The target is the anti-sigma factor antagonist from Planobispora.

Target sequence: MGFEVVLGSYGKCAVVHLKGALDLATASALRVMIEHLWDFLQEGCLVLHLSSMTFCDSTGIGAMIGVSNGCGERGVRLVLAEAPVMLRRRLTITGLLPLFEMHDSLEGALSDVGWQPEGAGRVSPFAIEA

Starting binder: NNLAYVEFVFKSLKVLFAFLPKFRKLVRQLDAQGISPEDFSEEVVAQIEQLKKEAEEEVRAAQ

Structure prediction before any mutation:
């Protein structure tokens, strides 16, 4: 289980890659992590990349609702990218699907929130170093 | 895919939590100066890398 965070310079955006289970054991870590990001995100965007999420129970759904409410209070646009079928099904059944903005791909989500630099170069100073 | 160029990966929550207050301070200082991240990307990246290195050392020293 893990979190990977990518911080962007444009639009006050962050991408959080969620891996593994979002449940009782991990929900507080998500909440605390997002709390540390609020000042960076002010009136910007938060993208949760969910393609590697393997499990989400009612506690995990509660944590996601909390993130959505916190974003709404601060003018932060929350986007869920590549949410797995099991999560989308649970959100549909509970009537919560309309609460979340969803994109089928991370690239599409990032484009929609304006992540891409104007005149994107071939090399980014934020590229991962091996 | 240009988006693959913008990643600072944190796999330790202790390191991430040590890093974020330092990063927040840097971002606020740059914003207060009217400095665009695009205009200072290389300098900003070097500063961010140094903050990450400091956070890693703080966590290691606390073991």
């Amino acid at each position: 289980m893990g979190f990977e965070v990518v911080l962007g310079s444009y639009g006050k955006c962050a991408v959080v890659h969620l891996k593994g289970a979002l449940d009782l054991a991990t929900a507080s870590a998500l909440r605390v992590m997002i709390e540390h990001l609020w000042d960076f995100l002010q009136e910007g965007c938060l993208v949760l990349h969910l393609s590697s999420m393997t499990f989400c129970d009612s506690t995990g759904i509660g944590a996601m609702i909390g993130v959505s409410n916190g974003c709404g209070e601060r003018g932060v646009r929350l986007v869920l990218a590549e949410a797995p079928v099991m999560l989308r099904r649970r959100l549909t059944i509970t009537g919560l699907l309309p609460l979340f903005e969803m994109h089928d791909s991370l690239e599409g989500a990032l484009s929609d929130v304006g992540w891409q630099p104007e005149g994107a170069g071939r090399v980014s100073p934020f590229a991962i170093e091996a | 895919n240009n988006l693959a160029y913008v990643e600072f990966v944190f796999k330790s929550l202790k390191v991430l939590f040590a890093f974020l207050p330092k990063f927040r301070k840097l971002v606020r200082q740059l914003d207060a100066q009217g400095i665009s991240p695009e205009d200072f990307s290389e300098e900003v990246v070097a500063q961010i890398e140094q903050l990450k290195k400091e956070a890693e050392e703080e966590v290691r020293a606390a073991q």

All structures and binding effects here, however plausible, are computed predictions rather than measurements.

## Step 1

Problem: In the starting binder, our first reference, F10 grazes target F3, E4 and V5, while L20 rests on target H36 and L37. True or false: F10V+L20I weakens predicted binding.

Solution: True, so the reference stays. No reliable pose emerges; the β-branched replacements may fit less well.

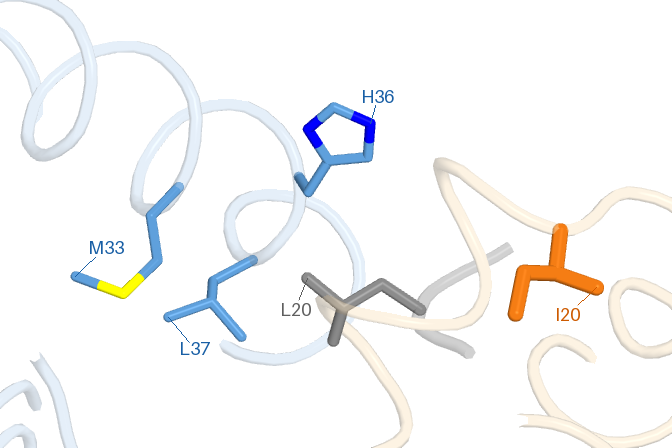
L20I overlaid on the earlier pose near target M33, H36 and L37, with the old side chain gray, the new orange and target residues blue. Only one of the repeated predictions is pictured each time, with dashes for its possible hydrogen bonds; the text counts only contacts that most of the models share.

## Step 2

Problem: Binder strand residues V6 and F8 both touch target F126. What is V6F+F8L likely to do to binding?

Solution: Likely enhance it; this becomes the reference. In a shifted pose, binder F6 and L8 form backbone hydrogen bonds with target S9 and L7, respectively. Strand pairing probably explains the gain, though neither substitution is tested alone.

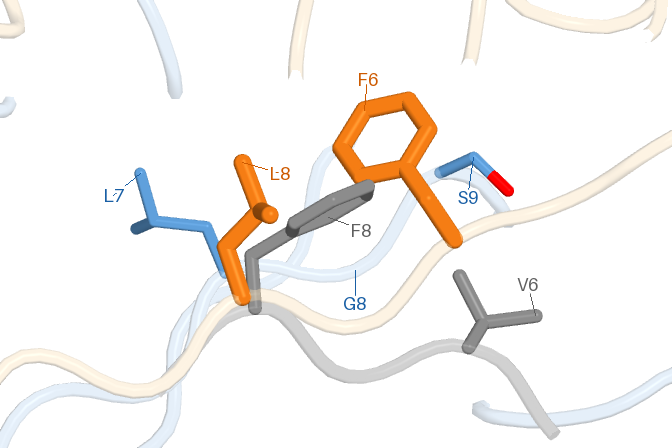
V6F+F8L near target L7, G8 and S9, with the old binder overlaid on the new pose.

## Step 3

Problem: Binder E7 touches target V6 and P125 and hydrogen-bonds to W115. Binder K11 meets target E4, and helical F17 covers target V32, M33 and H36. What is the predicted binding outcome of E7D+K11Q+F17I?

Solution: A reduction. Placement is uncertain, but shorter side chains may not reach these partners.

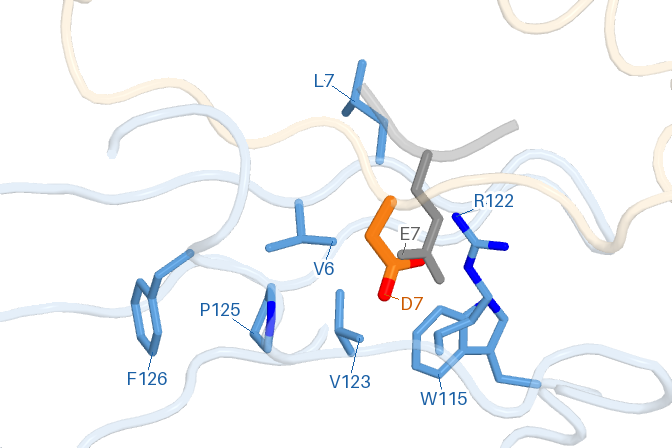
E7D near target V6, W115 and P125.

## Step 4

Problem: Binder L8 pairs with target L7, K11 meets target E4, and helical L13 and F19 touch target F3/M33 and L7, respectively. True or false: L8Y+K11D+L13F+F19V would outperform the reference.

Solution: False; it is predicted to underperform badly, with no dependable pose. Repulsion between binder D11 and target E4 could contribute.

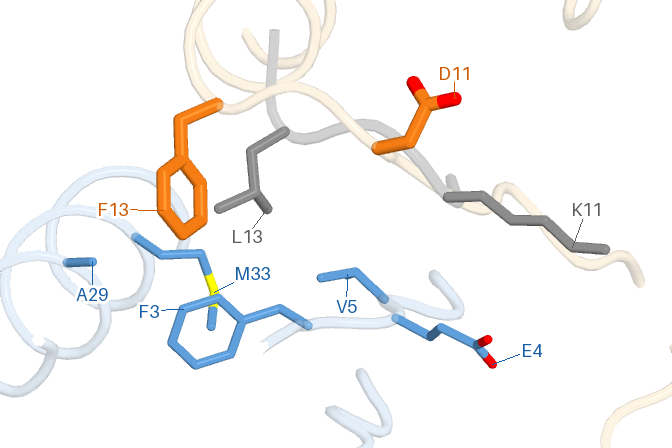
L13F+K11D near target F3, E4 and M33.

## Step 5

Problem: Binder F10 pairs with target V5 and touches L7, while binder E7, K11 and L16 contact target W115, E4 and V5, respectively. True or false: with E7I+F10L+K11S+L16Y, predicted binding falls below the reference.

Solution: True, far below. The pose is unresolved; one possible cost is that isoleucine cannot replace glutamate's side-chain hydrogen bond.

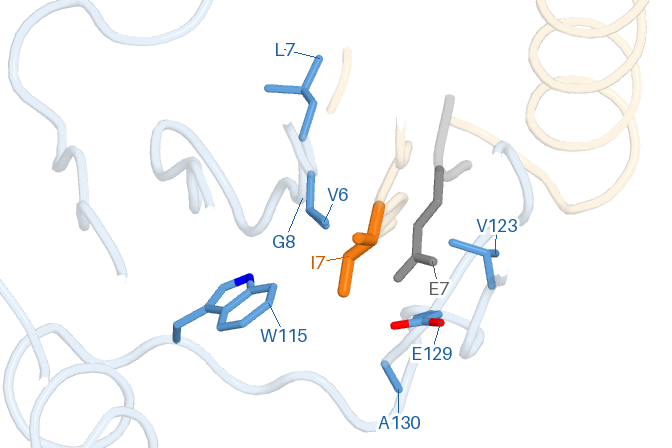
E7I near target V6 and W115.

## Step 6

Problem: Binder Y5 skims target S9, Y10 and R122, and helical L16 leans on target V5. What is Y5V+L16H likely to do to binding?

Solution: Likely diminish it greatly. No convincing complex is modelled, but polar histidine may suit a hydrophobic contact poorly.

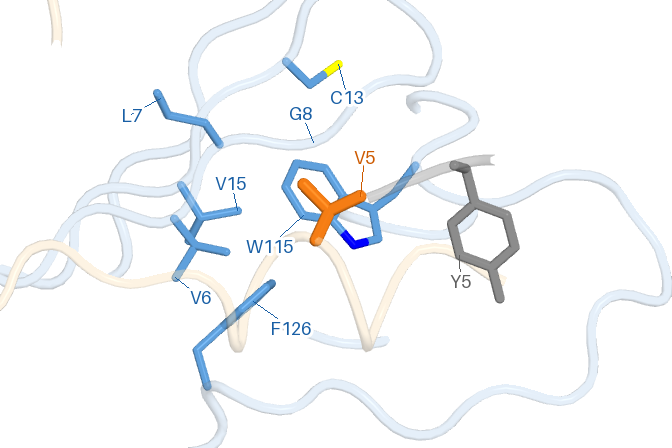
Y5V overlaid on the earlier pose near target V6, L7 and G8.

## Step 7

Problem: Binder E7 contacts target V6, W115 and P125. In the binder's loops, L3 grazes target Y10 and F40 has no steady partner. What is the predicted binding outcome of L3N+E7R+F40Y?

Solution: A large improvement, and a new reference. The pose shifts: binder N3 brushes target R122, R7 hydrogen-bonds to target A127's backbone, and binder Y40 and F6 both reach target F40. This aromatic packing may help outweigh losses elsewhere, including binder L13's contact with target M33.

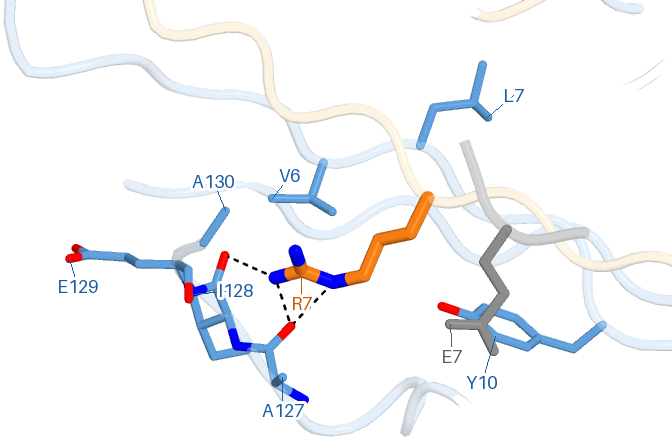
E7R near target V6 and A127.

## Step 8

Problem: Binder R7 and V9 touch target V6, R7 also bonds to target A127, and F10 pairs with target V5. True or false: R7L+V9Y+F10I would outperform the reference.

Solution: False; it is expected to underperform. Binder Y9 and I10 keep those partners, but binder L7 meets target P125 instead. Losing arginine's contacts may contribute.

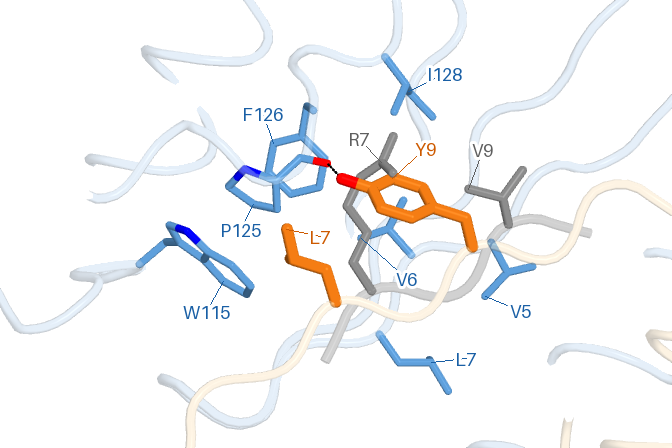
R7L+V9Y near target V6 and P125.

## Step 9

Problem: Binder R7 contacts target V6 and A127. Helical L20 touches target M33 and shares target H36 with binder R24. True or false: R7W+L20Y+R24Y lowers predicted binding.

Solution: True, sharply. There is no trustworthy pose, though the bulky aromatics may crowd the interface.

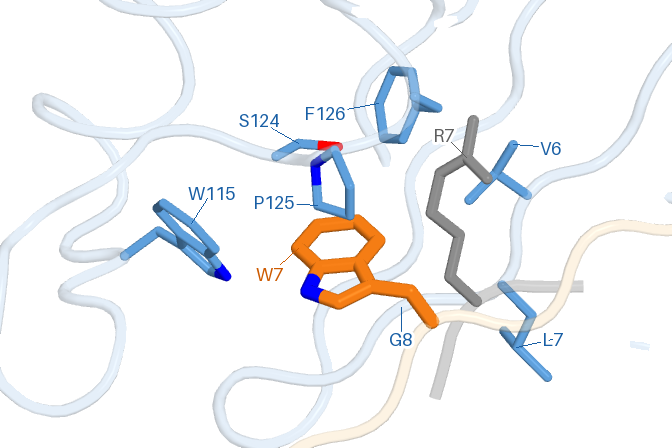
R7W near target V6, W115 and P125.

## Step 10

Problem: Binder L8 and F10 pair with the target strand, F17 covers target A29 and V32, and loop residue P37 touches target F40. What is L8M+F10E+F17H+P37V likely to do to binding?

Solution: Likely diminish it severely. The new contacts are unknown, but exchanging phenylalanines for polar residues plausibly costs hydrophobic burial.

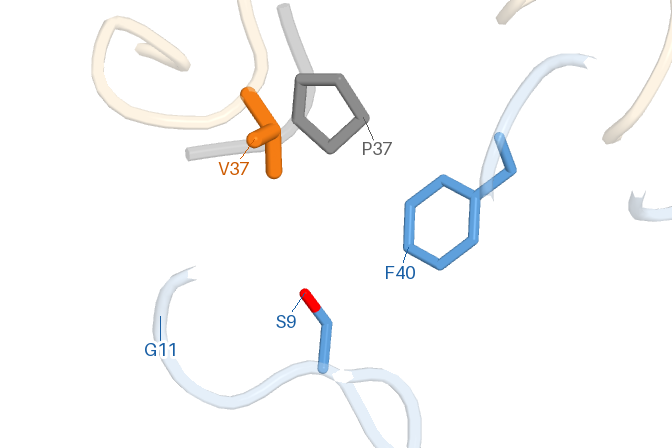
P37V overlaid on the earlier pose near target S9, G11 and F40.

## Step 11

Problem: Binder F10, K11 and P37 contact target V5, E4 and F40, respectively. What is the predicted binding outcome of F10I+K11N+P37M?

Solution: A large reduction, without a settled pose. Removing a positive charge beside target E4 may be partly responsible.

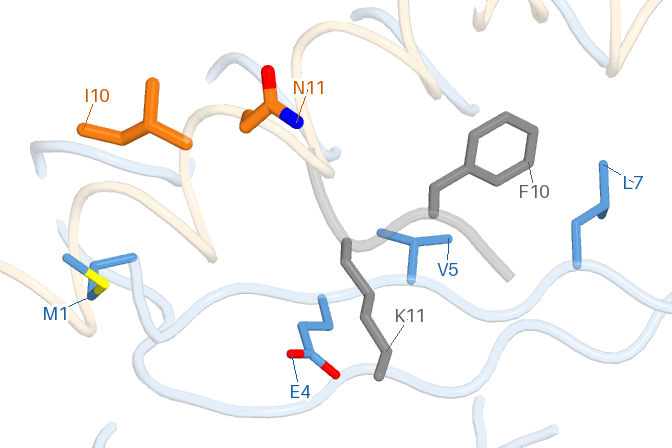
F10I+K11N overlaid on the earlier pose near target E4, V5 and L7.

## Step 12

Problem: D31, on the binder's first helix, hydrogen-bonds to target Q42 and lies near target D39. True or false: D31R would outperform the reference.

Solution: True; predicted binding improves, and this becomes the reference. Binder R31 touches target Q42 and hydrogen-bonds to the backbone of target D39 and F40, although binder R7 loses its bond to target A127. Arginine probably relieves repulsion between the aspartates while offering long-reaching hydrogen-bond donors.

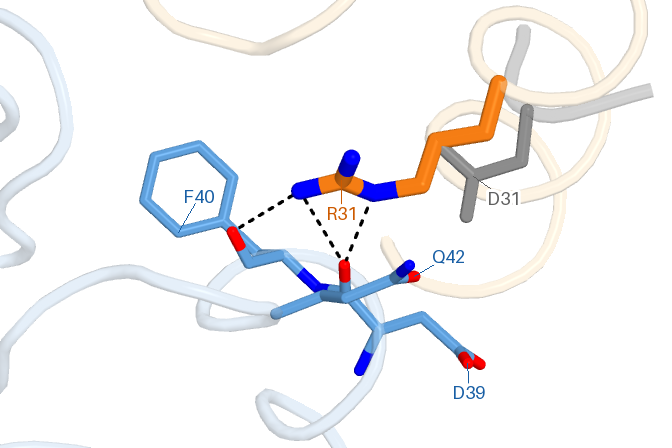
D31R near target D39, F40 and Q42.

## Step 13

Problem: Binder P37 rests against target F40. True or false: with P37N, the design no longer binds as well as the reference.

Solution: False; predicted binding is about equal, and proline stays. Asparagine keeps the contact and hydrogen-bonds to target F40's backbone, a gain perhaps offset by the cost of shedding water.

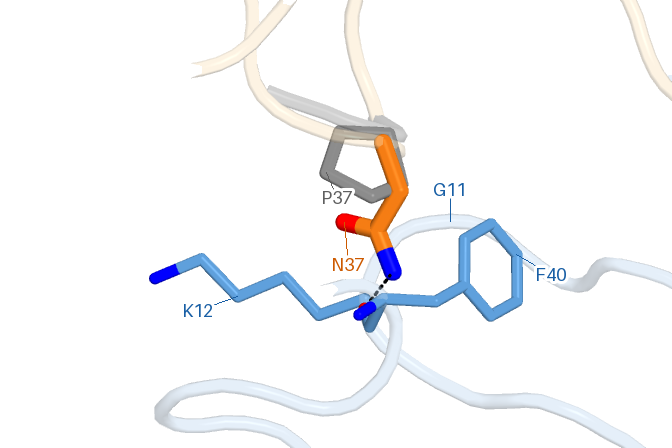
P37N near target G11, K12 and F40.

## Step 14

Problem: Binder F10 pairs with target V5, and helical F23 nestles against target L37 and F40. What is F10I+F23I likely to do to binding?

Solution: Likely diminish it. Binder I10 preserves the pairing, but I23 only grazes target L37, and binder L13 leaves target A29. Isoleucine at 23 seems too short for its hydrophobic patch, though its effect is not isolated.

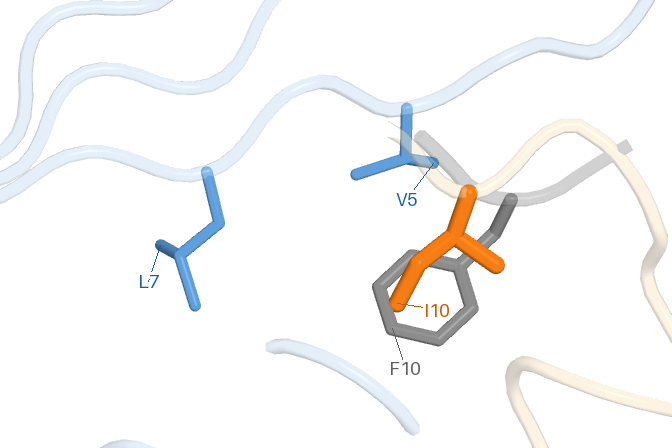
F10I near target V5 and L7.

## Step 15

Problem: Binder F6 pairs with target S9 and touches target L7, G8 and F40; helical P21 meets target H36. What is the predicted binding outcome of F6I+P21Y?

Solution: A reduction. Binder I6 and Y21 merely brush target L7 and H36, respectively. Lost packing and pairing apparently outweigh gains such as a salt bridge from binder E38 to target K12.

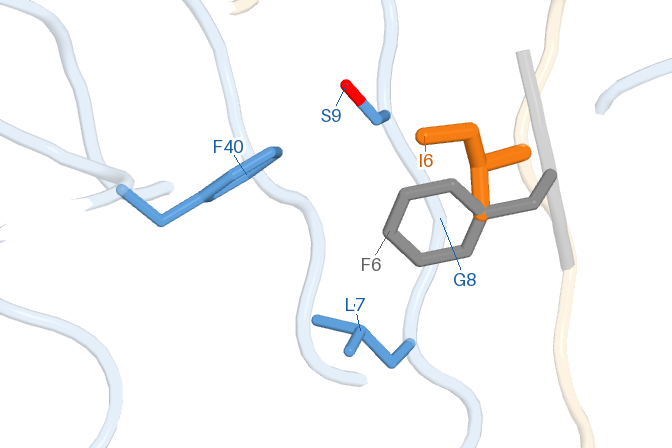
F6I near target L7, G8, S9 and F40.

## Step 16

Problem: Binder R24 lies against target H36, and loop residue E38 against target G11 and K12. True or false: R24N+E38L would outperform the reference.

Solution: False; it is predicted to underperform. Both positions keep their partners, so contacts do not explain the decline.

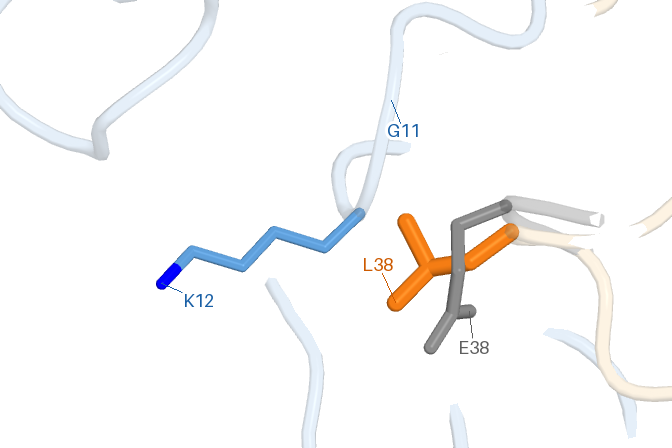
E38L near target G11 and K12.

## Step 17

Problem: Binder Y5 touches target Y10 and V123, R7 meets target V6, and L13 meets target F3 and A29. A46, on the binder's second helix, has no steady partner. True or false: Y5H+R7E+L13I+A46K weakens predicted binding.

Solution: False; it is predicted to bind better and becomes the reference. Binder H5 pairs with target S9's backbone, E7 hydrogen-bonds to target Y10, I13 keeps leucine's partners, and K46 remains unengaged. Extended pairing may help, as may new packing of binder V9 and F10 on target E4 and V5, but no single substitution can take the credit.

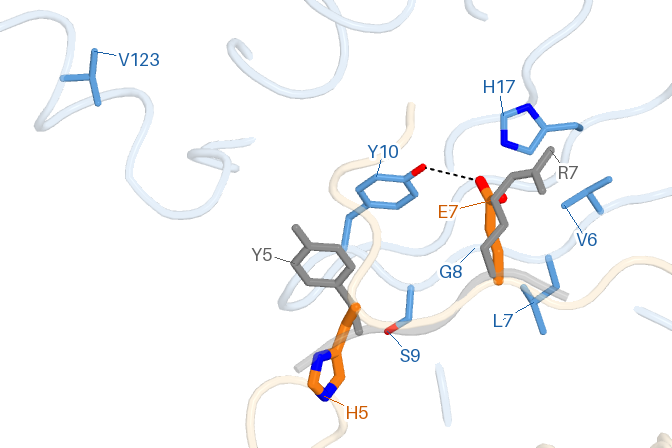
R7E+Y5H near target V6, S9 and Y10.

## Step 18

Problem: Binder F17 covers target A29 and V32. What is F17Y likely to do to binding?

Solution: Likely little or nothing, so phenylalanine stays. Tyrosine keeps both contacts, and binder N3 now touches target W115. The shared aromatic ring presumably does the work.

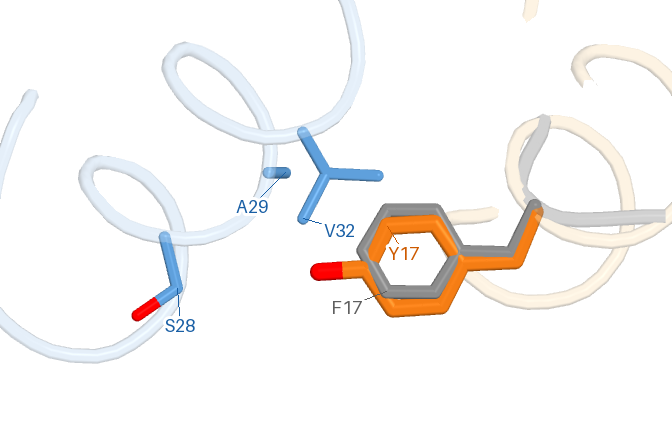
F17Y near target S28, A29 and V32.

## What the predictions favor

The best design comes from step 17 and is predicted to bind far better than the start. It carries L3N+Y5H+V6F+F8L+L13I+D31R+F40Y+A46K.

Final binder: NNNAHFELVFKSIKVLFAFLPKFRKLVRQLRAQGISPEDYSEEVVKQIEQLKKEAEEEVRAAQ

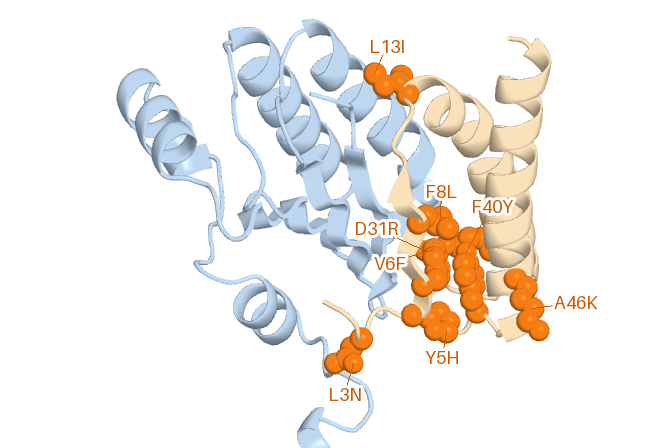
The final complex, with the target pale blue, the binder pale orange and side chains that differ from the start as orange spheres.

The predictions favor a binder strand whose positions 5, 6, 8 and 10 pair with the backbone of target S9, L7 and V5. The best designs have phenylalanine at binder positions 6 and 10, a long polar side chain of either charge at 7, and lysine at 11 beside target E4.

Along the binder helix, they favor aliphatic residues at 13, 16 and 20 and an aromatic ring at 17, covering target F3, A29, V32 and M33. Binder F6, F23 and Y40 gather around target F40, where proline or asparagine at binder position 37 serves about equally. The clearest individual preference is arginine over aspartate at binder position 31, near target D39.

The predictions argue against acidic residues facing target E4 or D39, smaller replacements for binder F6, F10 or F23, and polar or bulky residues at binder positions 16 and 20. Most of these cautions rest on combined substitutions, so the individual causes remain inferences.